The target was a bacterial acyl-CoA-binding protein, with this sequence: MSDDVKARFEQAMERSKSLPKQPPAVLLDLYGLFKQATAGDAAGKRPGAFDIRGRAKYDAWAARKGTSASDAMGAYVAYVEKLAGN

Its site combined helical residues (P24, A25, L27, L28 and much of I52 to A60) with loop residues (K21 and K45 to D51). Nonpolar side chains such as F50 and I52 lay among charged ones such as R46, R55 and D59.

The binder was an antibody Fv, which started as: VH: QVQLQQSGPRLVRPSQTLSLTCAISGDTNKDRDSSDSWIRQSPSRGLEWLGRTSPVLPGSDDYAVSVKSRITVNPDTSRNQFTLQLNSVTPEDTALYYCARLTDDVESDDEPSKYWGQGTLVTVSS VL: QSALTQPASVSGSPGQSITISCTGTSSDIGAYNYVSWYQQHPDKAPKVLLYEVNKRPSGVSSRFSGSKSGNTASLTISGLQAEDQADYHCSSETDNHEDVFGGGTKLTVL

The predicted pose of the binder on its target:
């Protein structure tokens, strides 16, 4: 994996902290890309239905199954840049 | 006070599509995480979960295998509603249909709340 | 036919304890701790009594308790009261992300 993509990803994670308030759907998308980039395909048991936030986070991560770490980092960077530029 | 109000037909003919709506009032947070479900009940089958959707993660729907080829559960966040569509109904789909919303209570840490609609008895008959 | 097996009926006298069993498979009750119990009075929607085997929502009496061993979950009602007369349903999530229910148990308080 290119050090350039990883460096941009780390910058984007820091920049995401200064974004204006985002809808939950956007935060879940960013979370899913972050988890795919750092931990790979979703693993472990899916949280139960009564753990609503935990399940939403797991499902957002699982939606990215098969995406490489490099591609997930690139998508995360692009997403943060779009949110910050608008 | 969160309330779920169901609407839709009580009589549907075989082969038609059963459509029900669940409207939610008393919760002004349209971005709240929830799991929105349809459950039906009949004397012969008891309670039967049909499917669920989420207004904040619409790609995460789950459906019961028994109806998976015929069912859609859709959020309608602009109206604070969600719907059931069950295609190609037969008399075996006659049941009391409930909608339910499972959501976090913002005033309670780690305590979910499940709210149910009033129930709609749907008869499938010619 | 329900995916989970419950006794069709149970009965008890006021003040007694009763237990309702709910038996499934390694793909549902045995797969996870995602077992729920619902109380349903006549002509009313079900109400959550317990979730995740033994967790009680606010407003549910501590007389209701739950446990699980292998593929069998149990609801215990201690200090039985007249208002406990109702139908009781167990449910579990499966390893295929479905919810499945038991056939229900009619509790009579004599």
């Amino acid at each position: 994996m290119s050090d350039d993509v990883k460096a941009r990803f780390e910058q984007a994670m820091e920049r995401s902290k200064s974004l204006p308030k985002q809808p939950p759907a956007v935060l879940l998308d960013l979370y899913g890309l972050f988890k795919q980039a750092t931990a790979g395909d979703a693993a472990g048991k899916r949280p139960g239905a009564f753990d609503i936030r935990g399940r939403a986070k797991y499902d957002a991560w699982a939606a990215r199954k098969g995406t490489s770490a490099s591609d997930a980092m690139g998508a995360y960077v692009a997403y943060v840049e779009k949110l910050a530029g608008n | 006070q969160v309330q779920l109000q169901q609407s839709g037909p009580r009589l549907v003919r075989p082969s038609q599509t059963l459509s029900l709506t669940c409207a939610i009032s008393g919760d002004t947070n349209k971005d709240r995480d929830s799991s929105d479900s349809w459950i039906r009940q009949s004397p012969s089958r008891g309670l039967e979960w049909l499917g669920r959707t989420s207004p904040v993660l619409p790609g995460s729907d789950d459906y019961a295998v028994s109806v998976k080829s015929r069912i859609t559960v859709n959020p309608d966040t602009s109206r604070n509603q969600f719907t059931l569509q069950l295609n190609s109904v037969t008399p075996e789909d006659t049941a009391l249909y409930y909608c339910a919303r499972l959501t976090d209570d913002v005033e309670s840490d780690d305590e979910p709340s499940k709210y149910w609609g009033q129930g709609t008895l749907v008869t499938v008959s010619s | 036919q329900s995916a989970l097996t419950q006794p069709a009926s149970v009965s008890g006298s006021p003040g007694q304890s009763i237990t309702i069993s709910c038996t499934g498979t390694s793909s549902d009750i045995g797969a996870y701790n995602y077992v729920s119990w619902y109380q349903q009075h006549p002509d009313k929607a079900p109400k959550v009594l317990l979730y995740e085997v033994n967790k009680r929502p606010s407003g549910v009496s501590s007389r209701f308790s739950g446990s699980k061993s292998g593929n069998t979950a149990s609801l215990t009602i201690s200090g039985l009261q007249a208002e406990d007369q109702a139908d009781y349903h167990c449910s579990s999530e499966t390893d295929n992300h479905e919810d499945v229910f038991g056939g229900g148990t009619k509790l009579t308080v004599l």

Binder residues are marked VH or VL, unmarked residues belong to the target, and numbering is sequential along each chain. Each trial was built on and compared with the baseline, the best design up to that point. All structures and outcomes were computed rather than measured, and real binding may differ.

## Trial 1: VH 102, VL 36 and VL 93

In brief, the prediction for VH L102→R + VL S36→K + VL E93→R was far worse. VH L102 had rested against A49, F50 and I52, VL S36 had grazed F50, and VL E93 had formed a salt bridge with R55 and a hydrogen bond to the A49 backbone. The variant could not be placed reliably. Three new positive charges probably suited this nonpolar patch and its neighboring arginine poorly.

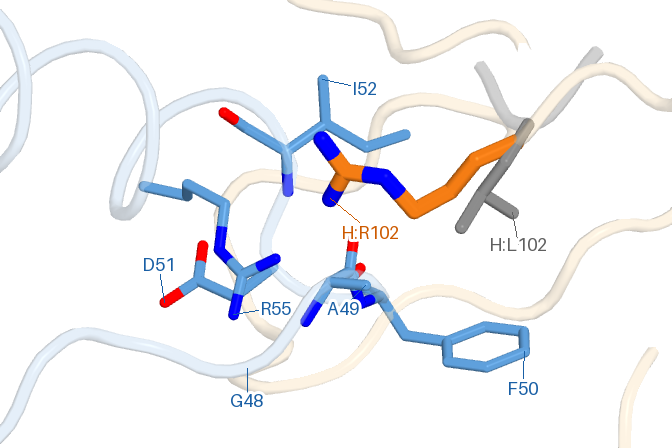
VH L102→R is overlaid on the baseline pose near A49, F50 and I52, with the old side chain gray, the new one orange and target residues blue. Each close-up shows one of several predicted models, with close polar atoms joined by dashes; the text follows the consensus of the predictions, so the two can differ.

## Trial 2: VH 31

With VH D31→M, predicted binding fell steeply. The aspartate, in CDR-H1, had touched P24, and with methionine no dependable binding arrangement emerged. That modest contact did not explain so large a loss.

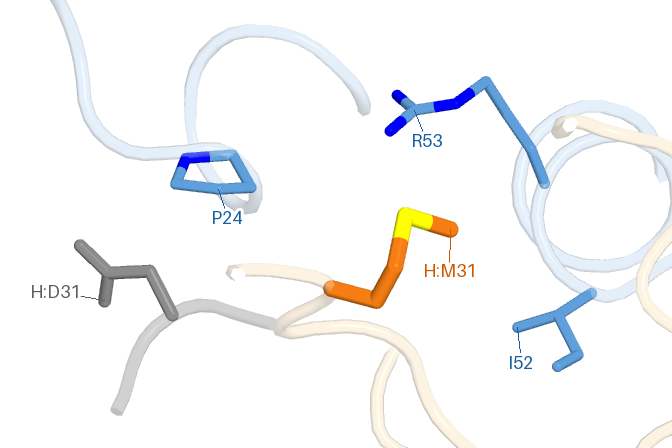
VH D31→M is overlaid on the baseline pose near P24, I52 and R53.

## Trial 3: VH 114

With VH K114→L present, the binder's hold was predicted to tighten, and the variant became the baseline. Neither side chain at this CDR-H3 position touched the target consistently. Any benefit was presumably indirect, perhaps through the shape or charge of the loop.

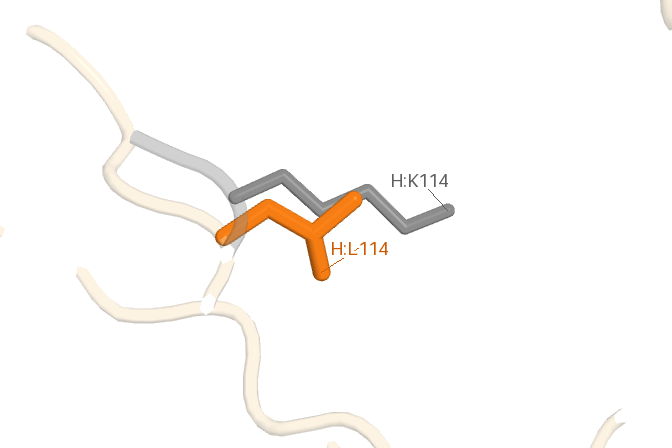
VH K114→L is shown, with no target residue close enough to draw.

## Trial 4: VH 31, VL 93 and VL 97

Modelled binding under VH D31→F + VL E93→T + VL H97→D was severely impaired. The original residues had met P24, R55 and R46, respectively, and the variant had no trustworthy placement. Threonine could not supply the salt bridge to R55, a plausible cost that could not be separated from the other replacements.

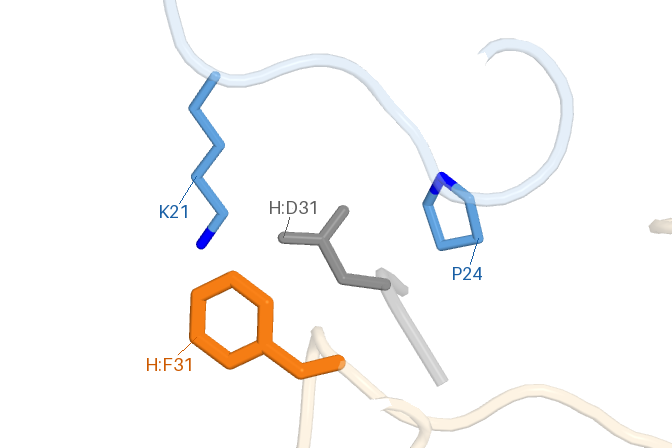
VH D31→F is overlaid on the baseline pose beside K21 and P24.

## Trial 5: VH 31 and VH 57

VH D31→G + VH L57→I left predicted binding about the same and was not kept. Glycine gave up the P24 contact. In CDR-H2, isoleucine met L28 and A56 where leucine had covered A56, D59 and A60, while VL Y34 gained packing against R46. These gains and losses may have balanced.

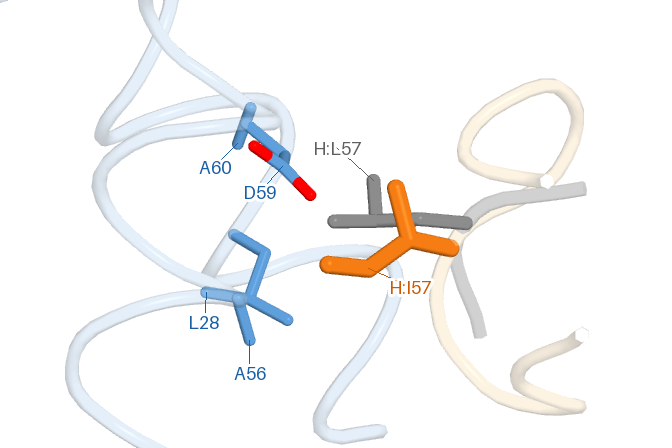
VH L57→I is shown with L28, A56, D59 and A60.

## Trial 6: VH 105

In a word, the prediction for VH D105→L was neutral, so the baseline stood. Neither residue made lasting contact from this CDR-H3 position, although VL E93 gained packing against G48 and A49. The added nonpolar side chain apparently had no target surface to cover.

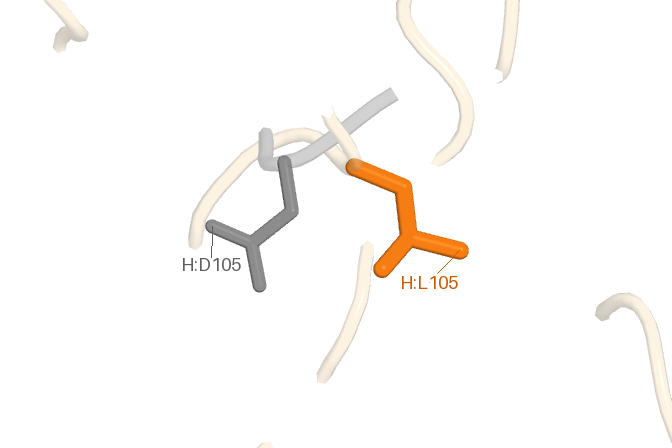
VH D105→L is shown, with no target residue within drawing range.

## Trial 7: VH 32 and VH 112

With VH R32→Y + VH P112→Y, computed binding went down. VH Y32 reached P24, where arginine had lacked a steady partner. VH Y112 retained proline's contact with F50, hydrogen-bonded to its backbone and touched I52. VL gained contacts with K45 and G48, but VL V48 lost F50. The larger ring may have disturbed the fit around F50, although neither tyrosine was tested alone.

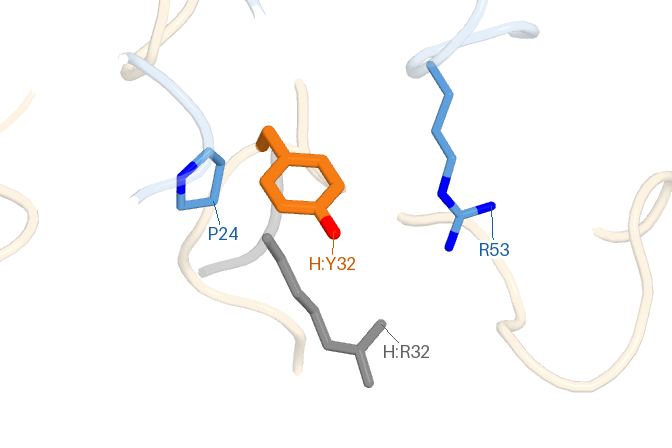
VH R32→Y is shown with P24 and R53.

## Trial 8: VH 57, VH 102 and VL 93

Once VH L57→V + VH L102→V + VL E93→D was present, the modelled hold loosened. VH V57 no longer reached A60, whereas VH V102 still met F50 and I52, and VL D93 still paired with R55. Elsewhere, contacts with F50 and K45 appeared, but VL Y34 lost its hydrogen bond to the G48 backbone. Shortening three side chains together probably made the fit less snug despite preserving their chemistry.

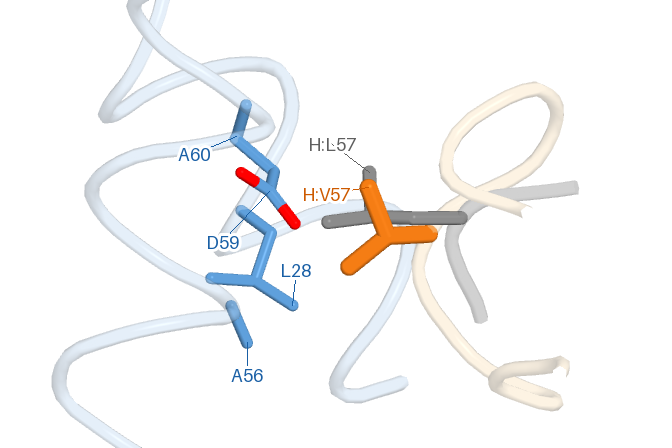
VH L57→V is shown with L28, A56, D59 and A60.

## Trial 9: VH 52, VH 112 and VL 34

Predicted binding under VH R52→D + VH P112→I + VL Y34→H was greatly impaired. VH R52 had sat near the like charge of R55, VH P112 had touched F50, and VL Y34 had hydrogen-bonded to the R46 and G48 backbones. No reliable complex emerged. Aspartate might have been expected to complement R55, but any such benefit was invisible in this combination.

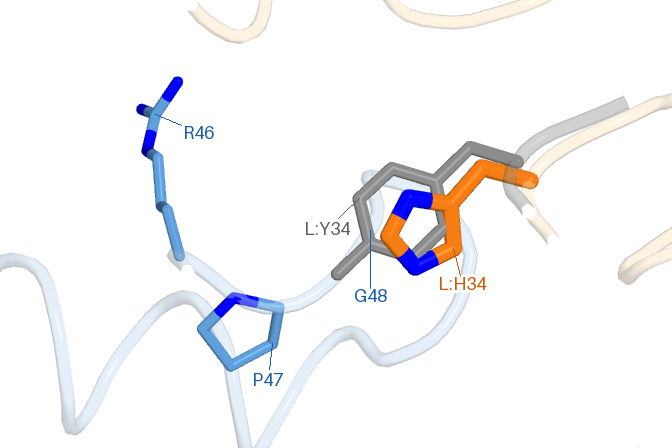
VL Y34→H is overlaid on the baseline pose beside R46, P47 and G48.

## Trial 10: VH 60

VH S60→T left computed binding essentially unchanged, and serine stayed. Both side chains lay against D59 from CDR-H2, suggesting room for an extra methyl group but no reward for it.

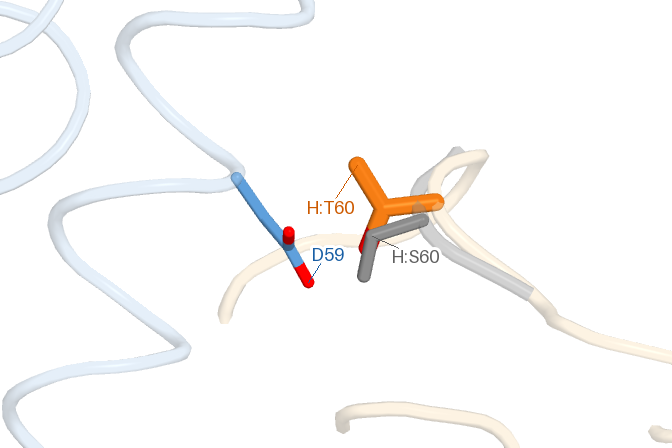
VH S60→T is shown beside D59.

## Trial 11: VH 34 and VH 52

Put briefly, VH S34→N + VH R52→K was predicted to be far worse. The serine had only brushed I52, the arginine had stood near R55, and the variant's placement was uncertain. Since lysine preserved the charge, the loss might have reflected a need for arginine's shape, a lack of room for asparagine, or both.

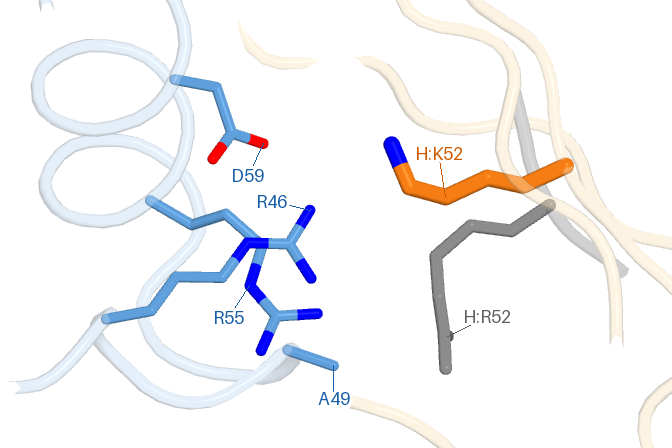
VH R52→K is overlaid on the baseline pose among R46, A49, R55 and D59.

## Trial 12: VH 56 and VL 34

With VH V56→W + VL Y34→F, predicted binding dropped sharply. The binder shifted on the target, and tryptophan kept valine's contact with A25 but lost L28. Phenylalanine still lay against P47 and G48 but, lacking a hydroxyl, could not hydrogen-bond to the R46 and G48 backbones. Either the missing bonds or tryptophan's bulk could have contributed.

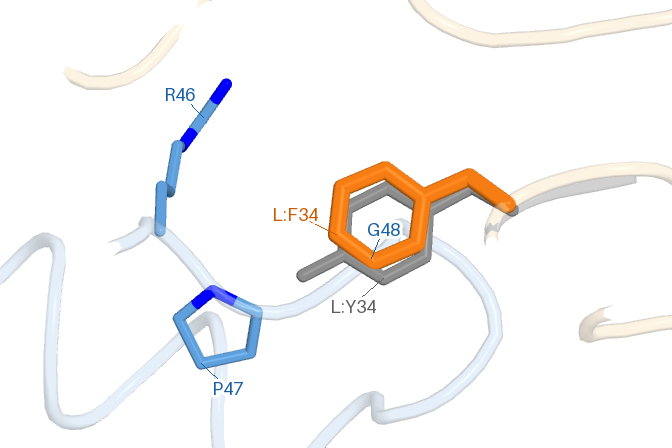
VL Y34→F is shown with R46, P47 and G48.

## Trial 13: VH 31, VH 57 and VL 97

With VH D31→Y + VH L57→P + VL H97→D in place, the expected hold stayed about level, and the baseline remained. Tyrosine lost the P24 contact, while proline retained A56, D59 and A60. VL D97 turned packing against R46 into a salt bridge, and VL E93 gained contact with G48 and A49. The new charge pair brought no evident net gain in this company.

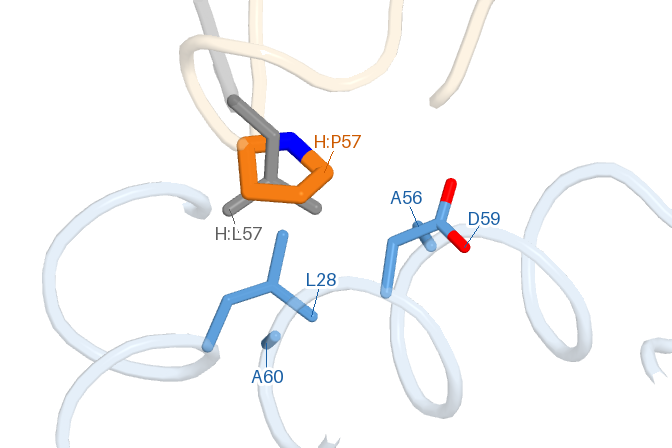
VH L57→P is shown with L28, A56, D59 and A60.

## Trial 14: VH 110

Modelled binding under VH D110→E was preserved, and the replacement was not adopted. Neither acid engaged the target steadily from CDR-H3. VH V56 lost its contact with L28, apparently at little cost.

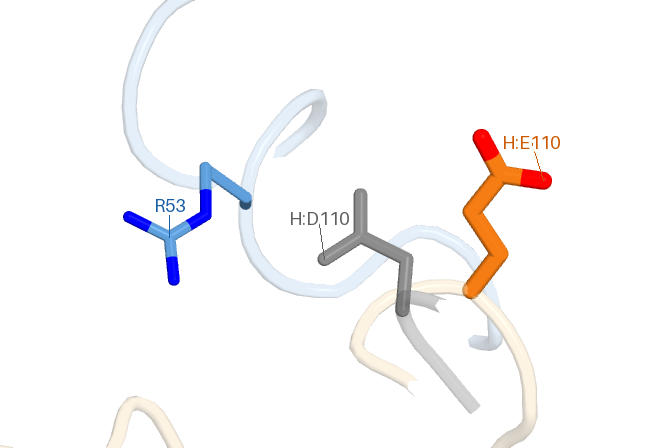
VH D110→E is shown with R53.

## Trial 15: VH 33 and VH 56

VH D33→I + VH V56→L strengthened predicted binding, and both replacements entered the baseline. In CDR-H1, aspartate had merely skimmed P24, L28, I52 and R53, whereas isoleucine settled against I52 and A56. VH L56 touched A25 but not L28, VH L102 gained A49, and VH L57 lost D59. Exchanging a charge for a hydrocarbon beside a nonpolar surface was a likely benefit, though neither replacement was isolated.

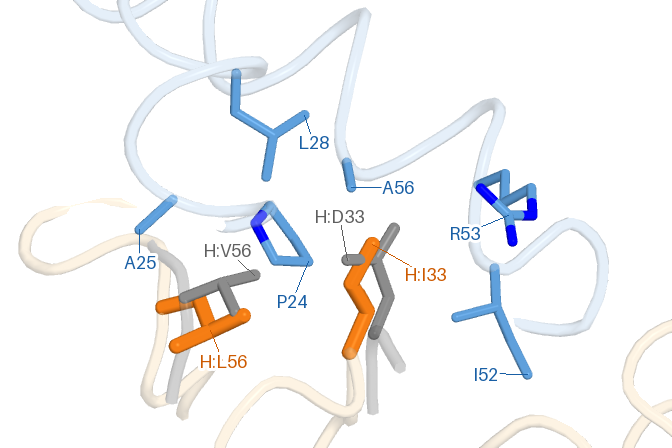
VH D33→I + VH V56→L is shown with P24, A25, L28, I52, R53 and A56.

## Trial 16: VH 60

In a word, VH S60→V was computed to be neutral, and it was set aside. Valine touched D59 as serine had, which suggested that the hydroxyl was dispensable.

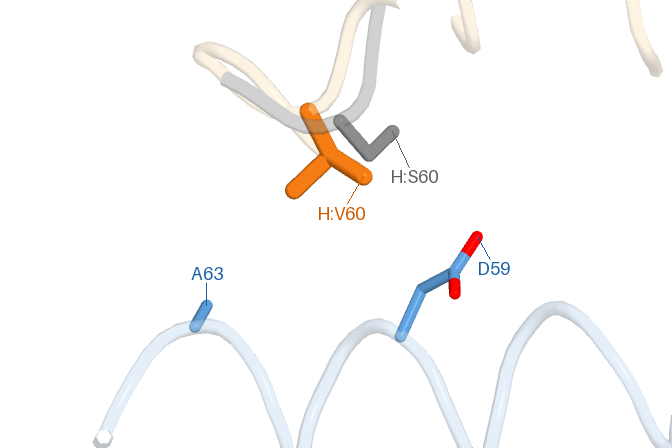
VH S60→V is shown with D59 and A63.

## Trial 17: VH 29 and VH 60

With VH N29→D + VH S60→A, predicted binding stayed roughly where it was, and the baseline stood. VH position 29 had no regular target partner before or after. Alanine maintained the D59 contact, and VH D104 gained packing against I52. VH position 60 again seemed tolerant of small side chains.

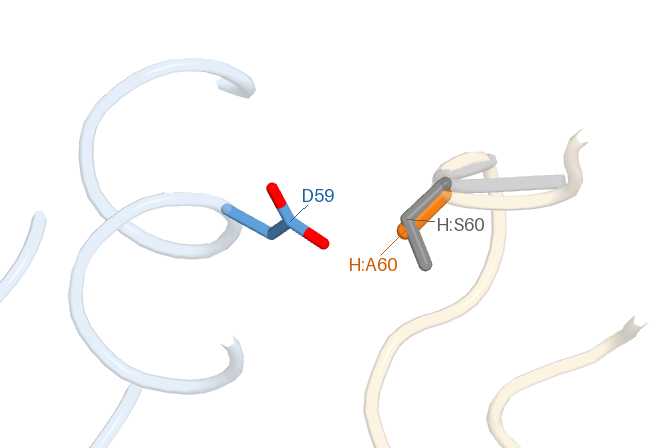
VH S60→A is shown beside D59.

## Trial 18: VH 35, VH 104 and VH 106

With VH S35→Y + VH D104→A + VH V106→L present, the predicted hold tightened, and all three replacements were kept. In CDR-H1, where serine had made no stable contact, tyrosine lay against I52, R55 and A56 and hydrogen-bonded to D59 and the A56 backbone. In CDR-H3, alanine packed against I52, where aspartate had only grazed I52 and R53. Leucine, replacing a disengaged valine, reached P24, L27 and L28, and its backbone hydrogen-bonded to R53.

VH D31 also exchanged P24 for a salt bridge with K21, VH L56 gained P24, and VH L57 recovered D59. Wider nonpolar coverage and new polar bonds probably both helped, but each replacement's share remained unknown.

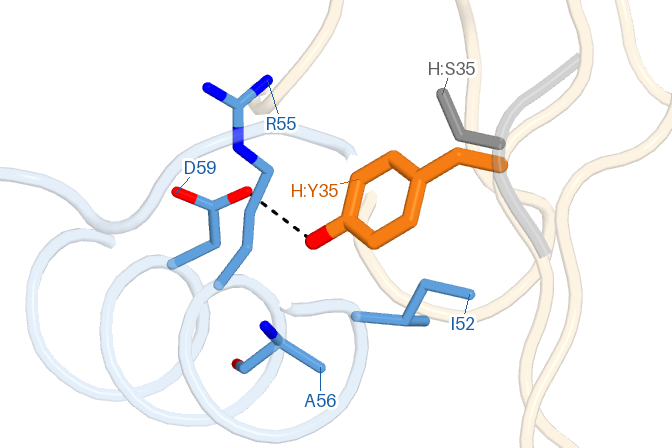
VH S35→Y is shown with I52, R55, A56 and D59.

## What the target asked of a binder

The best design came from trial 18 and was predicted to bind far better than the start, with a confidently modelled interface. It carried VH D33→I + VH S35→Y + VH V56→L + VH D104→A + VH V106→L + VH K114→L.

Its sequence was: VH: QVQLQQSGPRLVRPSQTLSLTCAISGDTNKDRISYDSWIRQSPSRGLEWLGRTSPLLPGSDDYAVSVKSRITVNPDTSRNQFTLQLNSVTPEDTALYYCARLTADLESDDEPSLYWGQGTLVTVSS VL: QSALTQPASVSGSPGQSITISCTGTSSDIGAYNYVSWYQQHPDKAPKVLLYEVNKRPSGVSSRFSGSKSGNTASLTISGLQAEDQADYHCSSETDNHEDVFGGGTKLTVL

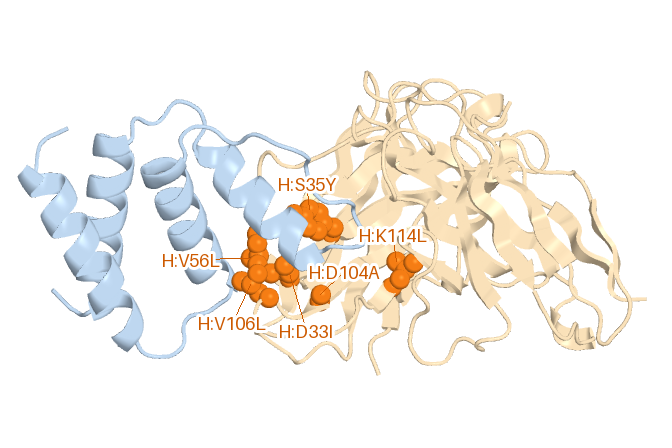
The final complex is shown with the target pale blue, the binder pale orange and side chains that differ from the start as orange spheres.

The predictions favored nonpolar cover over two regions. Around F50 and I52, this came from VH I33, VH L102, VH A104 and VH P112, together with framework residues VL V48 and VL Y51. Across the helical surface from P24 to L28, it came from leucines at VH 56, VH 57 and VH 106. Leucine was also favored at VH 114, despite having no steady target contact.

The favored designs added polar anchors. VL Y34 bonded to the R46 and G48 backbones, and VH Y35 to D59 and the A56 backbone, each tyrosine combining a packing ring with a hydroxyl. Acids met the target's basic residues: VL E93 with R55, VH D62 with R46 and VH D31 with K21. VH 60 accepted every small side chain tried.

The predictions disfavored methionine at VH 31, although glycine and tyrosine were tolerated there alongside other replacements. They also disfavored combinations that put positive charge near F50 and R55, shortened several contact residues, placed large rings at VH 56 or VH 112, or replaced VL Y34, VL E93 or VH R52. Because those changes came in groups, they argued for caution at each position without establishing which one carried the cost.